Designing a minibinder against an HxlR-type helix-turn-helix protein

A lone tryptophan stood among arginines and a pair of prolines at the site studied here, on an HTH hxlR-type domain-containing protein. Every statement about binding below came from a computed assessment of a predicted structure, and nothing was measured.

Target sequence: MKVSTPLAERFPDAVFAAGCPSRTVLDHVMSKWGLLVLLSLGDGEPLRWSELRRRAEGVSEKMLAQTLRTLVADGFVLRDARPVVPPHVEYSLTPRGLELAALLNPLMVWVVDNAPEILEDAASA

Starting minibinder, 80 residues: GEEELRREKERALRTVDRLERRAARELKRRGLFNRKVQDQADDFFHLARLLVEDSTDIEEEMREIREALRKFLRYIYENN

A model of the two together, with the target as the first chain:
Amino acid sequence: MKVSTPLAERFPDAVFAAGCPSRTVLDHVMSKWGLLVLLSLGDGEPLRWSELRRRAEGVSEKMLAQTLRTLVADGFVLRDARPVVPPHVEYSLTPRGLELAALLNPLMVWVVDNAPEILEDAASA
Amino acid sequence: GEEELRREKERALRTVDRLERRAARELKRRGLFNRKVQDQADDFFHLARLLVEDSTDIEEEMREIREALRKFLRYIYENN
């Protein structure tokens, strides 16, 4: 895919089609918690399930677990579930996930840098 | 079929929820529900739910989960 090519030009039939592969993957990544999970793991350090749960305050356990399952199935996240006592479950990014997180990181940096002004402008409208 | 397996999983997940609440209550009564034990229980029940979701034999999986829970609780009791 050419970097400068408009998306619609490169994929004119698939851009708006329900169920196209790119749209499906994007829906998983940009889901309510998908982006935040990918960025939380973006340092490359594995995180224990209990730590992810604590960081995701305001997210139901069910939603977090479903998000992780989807990202594991897509090959972005690796689950290390050790059959030991006491049990231990960790999540980390795969090489594919690291590549994606590197692309998402500047987006989130931009949001962090601009969110206060954007929200202040919206409140004044 | 697929619909019956899904219904079995839903029932099993509700059972896991009940087991988690019972385990938490029992550990609290014994004064054993500190931060470390809570993290270990969270991991146990998260793993239990993953196993139910991935299973095609829910009855056997639930038997194994109950056995694992007994072993997990024994570990907690013996190390605290």

The binder met the target mainly through its second helix, while its third helix lay against the target loop containing Val85, Pro86 and Pro87. Each candidate was made by substituting binder residues in the incumbent, the best design so far, and was compared with it.

The first candidate had tryptophan in place of Asp43, a second-helix residue that formed a salt bridge with target Arg48. Predicted affinity fell sharply. No reliable bound arrangement emerged, plausibly because the bulky indole both removed a charge pair and crowded the interface.

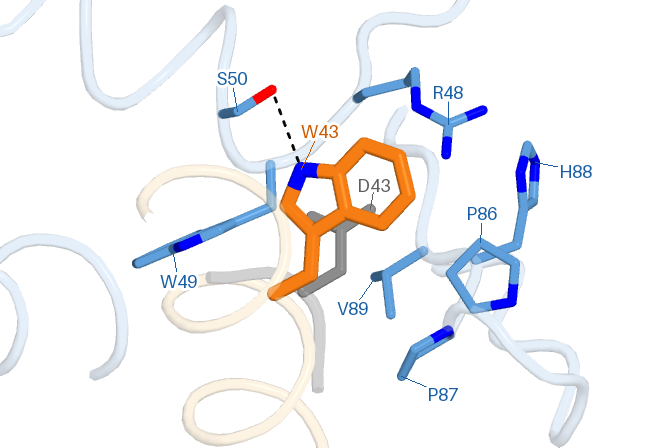
Tryptophan (orange) in place of Asp43 (gray), with target residues in blue, including Arg48, Ser50 and Val89. These views use one predicted model apiece and draw its polar contacts as dashes; the description keeps to bonds found in a majority of the models.

Next came valine in place of Asp39, tyrosine in place of Leu50 and leucine in place of third-helix Phe72. On the target, the aspartate had touched Ser50 and paired with Arg54, the leucine had touched Arg79, and the phenylalanine Pro87. The combination was predicted to be deleterious. Valine met target Arg48 and Ser50, tyrosine Arg69 and Arg79, and leucine Pro86. The lost salt bridge may have mattered, but no substitution was isolated.

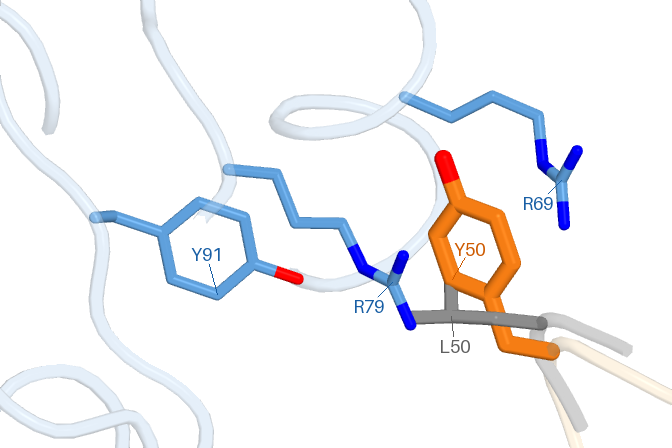
Tyrosine in place of Leu50, with target Arg69, Arg79 and Tyr91.

Glutamine in place of Leu51 changed a second-helix residue with no persistent target contact. It was predicted to stabilize the complex, and this candidate became the incumbent. The glutamine found no lasting partner either, but binder Asp39 gained a hydrogen bond to target Ser50, and binder Asp43 settled against target Val89, bonding to its backbone. The benefit was probably indirect, through how the helix sat.

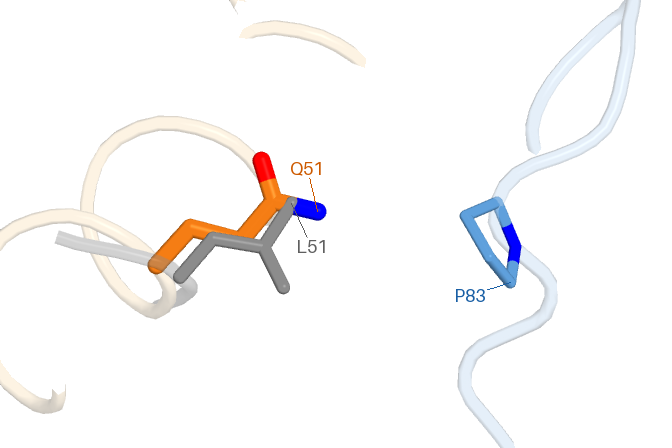
Glutamine in place of Leu51, with target Pro83.

Another candidate combined aspartate in place of Arg35, lysine in place of Asp39 and tyrosine in place of Asp43. The arginine had sat near the like-charged target Arg54, while the aspartates had paired with target Arg54 and Arg48, respectively. The set was expected to hurt badly, and it yielded no trustworthy model of the complex. Removing two carboxylates that faced arginines probably outweighed any repulsion relieved.

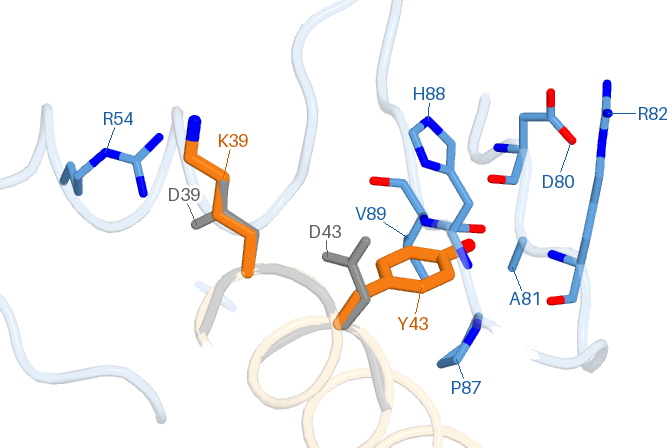
Tyrosine in place of Asp43 and lysine in place of Asp39, laid onto the earlier design's pose, with target residues including Arg54, His88 and Val89.

Farther along the second helix, valine went in place of His46 and glutamines in place of Glu53 and Asp54. The histidine had nestled among target Trp49, Ala65, Val89 and Tyr91, hydrogen-bonding to the tyrosine, and both acids had contacted target Arg69. Predicted affinity fell steeply. Valine reached only target Trp49 and Val89, the glutamines made little or no contact, and binder Arg49 lost its salt bridge to target Glu61. The loss of several polar interactions was the likely cause.

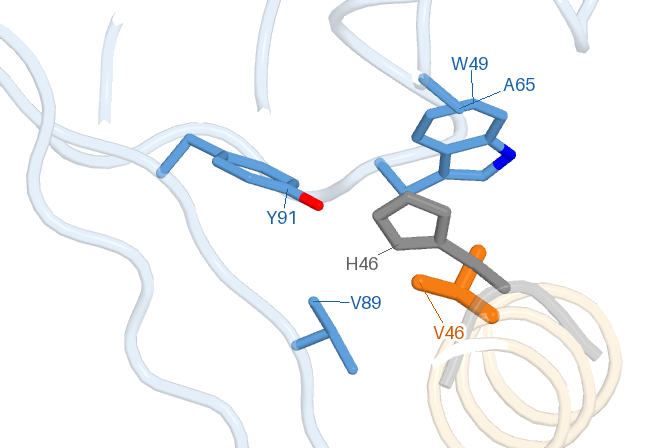
Valine in place of His46, with target Trp49, Ala65, Val89 and Tyr91.

Glutamate in place of Gln40, which rested on target Pro86, was predicted to be neutral and was not kept. The similarly shaped glutamate preserved that contact, which apparently did not need an amide, although a few contacts elsewhere lapsed.

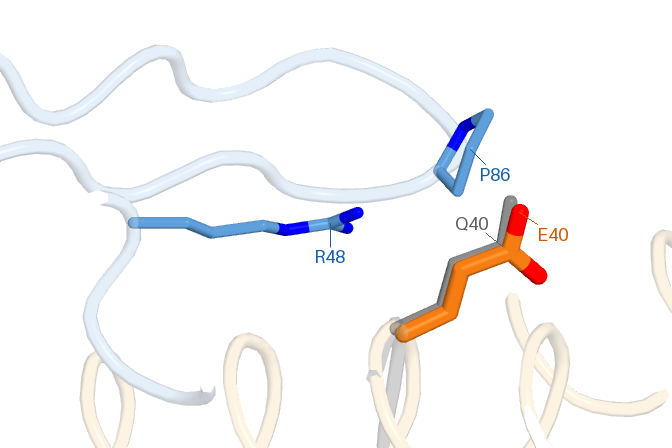
Glutamate in place of Gln40, with target Arg48 and Pro86.

The following candidate had glutamate in place of first-helix Arg22, threonine in place of loop residue Asn34 and aspartate in place of Glu53. Only Glu53 had consistently touched the target, at Arg69. Predicted affinity was essentially unchanged, so the incumbent stayed. The aspartate formed a salt bridge with that arginine while binder Leu50 lost contact with it, perhaps an even trade. The other two positions remained uninvolved.

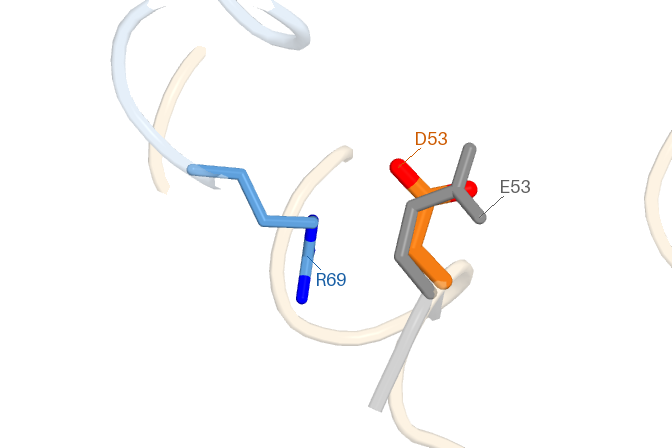
Aspartate in place of Glu53, with target Arg69.

Alanine in place of Arg25 shortened a first-helix side chain with no regular target partner. It was expected neither to help nor to hurt, and was not adopted. Binder Phe72 added contact with target Pro86, but the alanine made none, consistent with a position outside the interface.

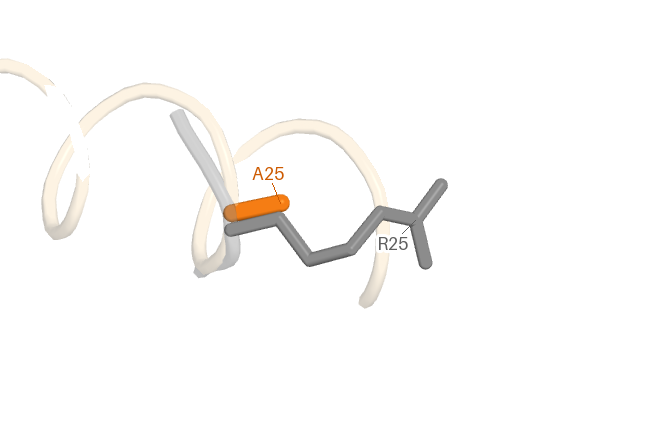
Alanine in place of Arg25, with no target residue near enough to draw.

Phenylalanine in place of Gln40, asparagine in place of Asp43 and tryptophan in place of Arg49 came together. The glutamine had touched target Pro86, and the charged residues had paired with target Arg48 and Glu61, respectively. This was predicted to destabilize the complex. Phenylalanine stayed on target Pro86, asparagine bonded to the backbone of target Pro87, and tryptophan lay against target Lys62. These contacts apparently could not replace the salt bridges.

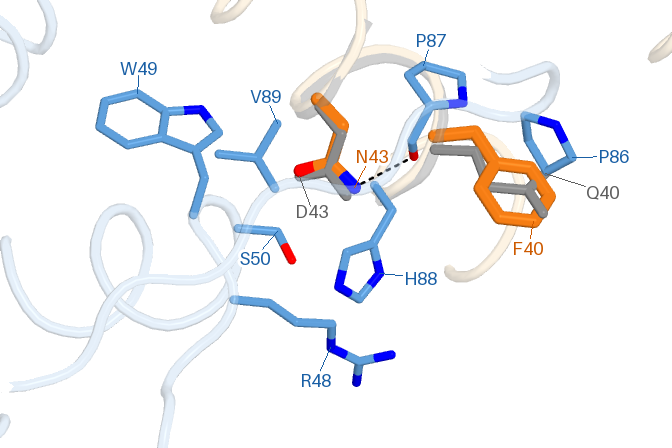
Asparagine in place of Asp43 and phenylalanine in place of Gln40, with target residues including Arg48, Pro86 and Pro87.

Valine in place of His46 returned, now with histidine in place of first-helix Glu20 and tyrosine in place of Glu53. His46 had occupied the patch around target Tyr91, Glu20 had lain near the like-charged target Glu61, and Glu53 had touched target Arg69. The result was predicted to be strongly deleterious. Tyrosine hydrogen-bonded to that arginine and the new histidine grazed target Glu61, but valine again missed target Tyr91, and binder Asp42 lost its salt bridge to target Arg53. Two large setbacks sharing this valine implicated the loss of His46 without proving it responsible.

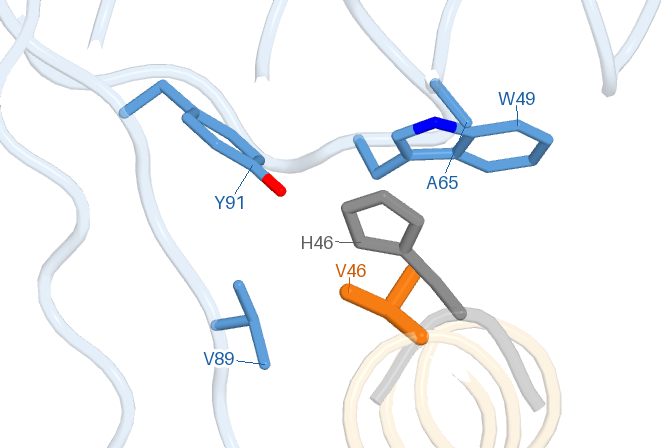
Valine in place of His46, with target Trp49, Ala65, Val89 and Tyr91.

Glutamate in place of Arg35, tryptophan in place of Asp43 and phenylalanine in place of His46 altered the neighbours of target Arg54, Arg48 and Tyr91, respectively. Predicted affinity fell far below the incumbent's. The binder could not be placed with confidence, and since the tryptophan alone had done the same to the starting design, little could be learned about its companions.

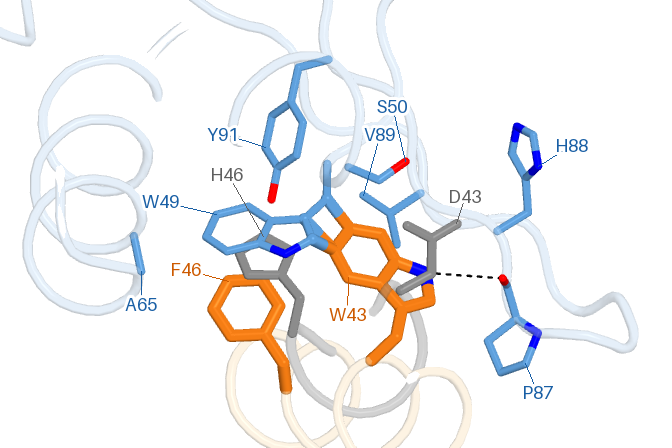
Tryptophan in place of Asp43 and phenylalanine in place of His46, with target residues including Trp49, Val89 and Tyr91.

Aspartate in place of Glu53, the neighbour of target Arg69, was then tried alone. Predicted affinity held about level, and the incumbent remained. Again a salt bridge formed as binder Leu50 left that arginine, suggesting that either acid served.

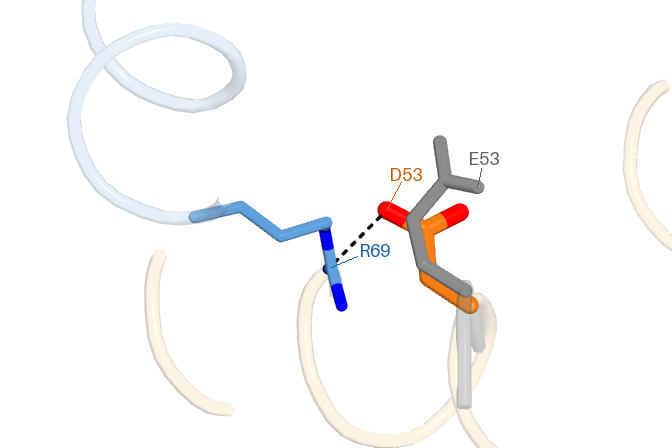
Aspartate in place of Glu53, with target Arg69.

Glutamate in place of Leu50 put a charge where leucine had lain against target Arg69 and Arg79. It was expected to hurt. A salt bridge to target Arg79 did form, but binder His46 lost its packing against target Tyr91, as did binder Asp43 against target His88 and Val89. The new charge pair seemed to cost a closer fit nearby.

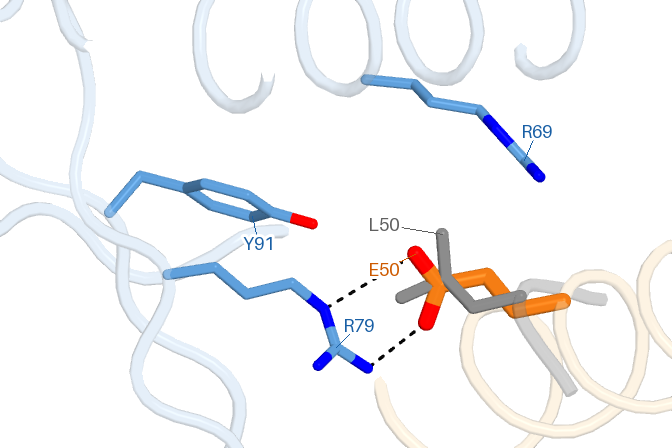
Glutamate in place of Leu50, with target Arg69, Arg79 and Tyr91.

On the third helix, leucine went in place of Tyr75, which covered target Val85 and Pro86. Predicted affinity fell. Leucine touched the same residues, so the contacts did not explain the result, although aromatic rings often pack well against proline.

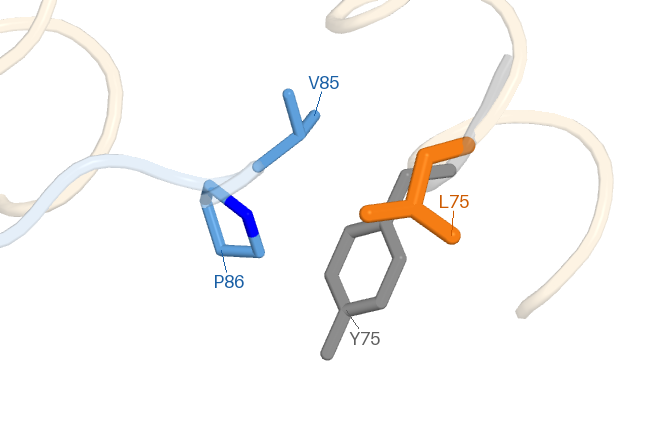
Leucine in place of Tyr75, with target Val85 and Pro86.

Tryptophan in place of Asp39 changed the residue that hydrogen-bonded to target Ser50 and paired with target Arg54. It was predicted to be neutral and was not carried forward. The indole lay against both partners, and binder Asp42 gained a hydrogen bond to target Trp49. Such gains may have offset the lost salt bridge.

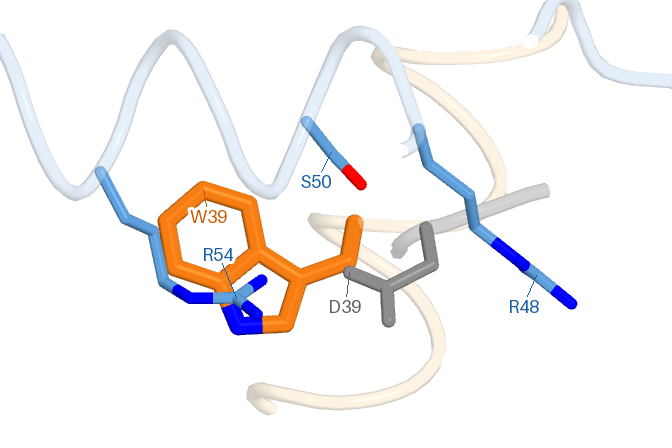
Tryptophan in place of Asp39, with target Arg48, Ser50 and Arg54.

Alanine in place of Arg25 and glutamate in place of Gln40 were then joined by glycine in place of second-helix Leu47. The arginine had lacked a partner, the glutamine had touched target Pro86, and the leucine target Pro83. Predicted affinity rose, making this the incumbent. The binder shifted, with glycine skimming target Pro86, Pro87 and Val89 and the glutamate out of steady contact. Binder Asp43 exchanged its hydrogen bond to target Val89 for bonds to the side chain and backbone of target Ser50. The first two substitutions had each been neutral, so removing leucine's bulk plausibly allowed a better seating, but glycine was never tested alone.

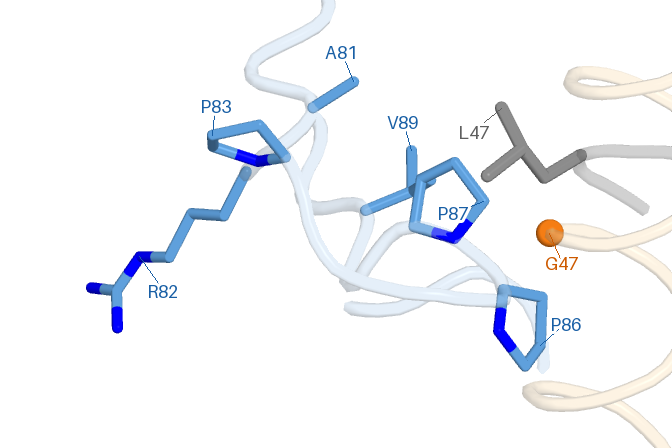
Glycine in place of Leu47, with target residues including Pro83, Pro86, Pro87 and Val89.

That design received leucine in place of Gly47, valine in place of Leu50 and arginine in place of third-helix Lys71. The glycine had brushed the target's proline loop, Leu50 had touched target Arg79 and Val89, and the lysine had no stable contact. The set was predicted to destabilize the complex and was dropped. The binder moved again, and its Asp43 lost the bond to the side chain of target Ser50. Leucine met target Val89, valine kept only target Arg79, and arginine scarcely reached target Val85. Restored bulk at position 47 may have undone the seating, though the shorter valine could also have contributed.

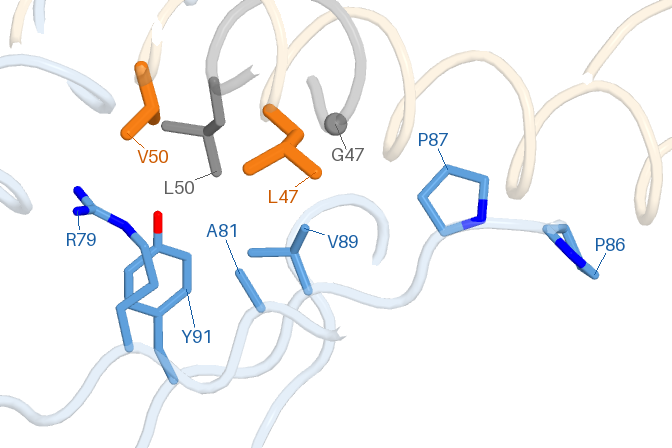
Valine in place of Leu50 and leucine in place of Gly47, with target residues including Arg79, Pro87 and Val89.

The best design overall therefore carried Ala25, Glu40, Gly47 and Gln51. Its interface was modelled with confidence, and its predicted affinity was far above that of the start.

Its sequence: GEEELRREKERALRTVDRLERRAAAELKRRGLFNRKVQDEADDFFHGARLQVEDSTDIEEEMREIREALRKFLRYIYENN

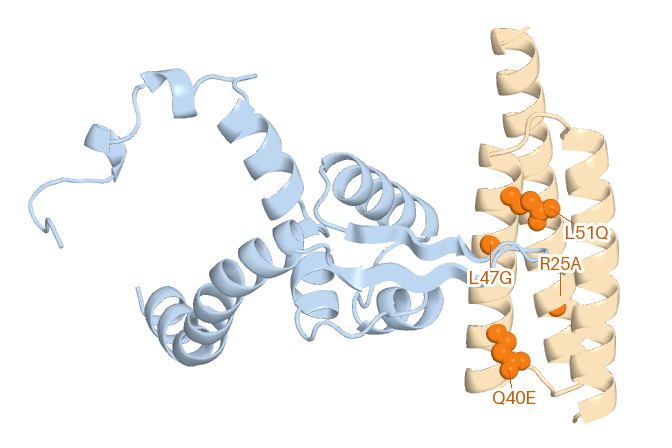
The whole final complex, with the target pale blue, the binder pale orange and side chains that differ from the start as orange spheres.

The predictions favored a second helix whose charges complemented the target's: binder Asp39, Asp42, Asp43 and Glu53 faced target Arg54, Arg53, Arg48 and Arg69, respectively, and binder Arg49 faced target Glu61. The strongest cases were for a small acid at position 43 and histidine at 46, beside target Trp49 and Tyr91, although the histidine was only ever replaced alongside other substitutions. Position 39 tolerated tryptophan, and 53 either acid. The predictions also favored leucine at 50, glutamine at 51, tyrosine at 75 and, less certainly, glycine at 47. They argued against aromatic bulk at 43, valine at 46, and trading the packing at 50 for another salt bridge.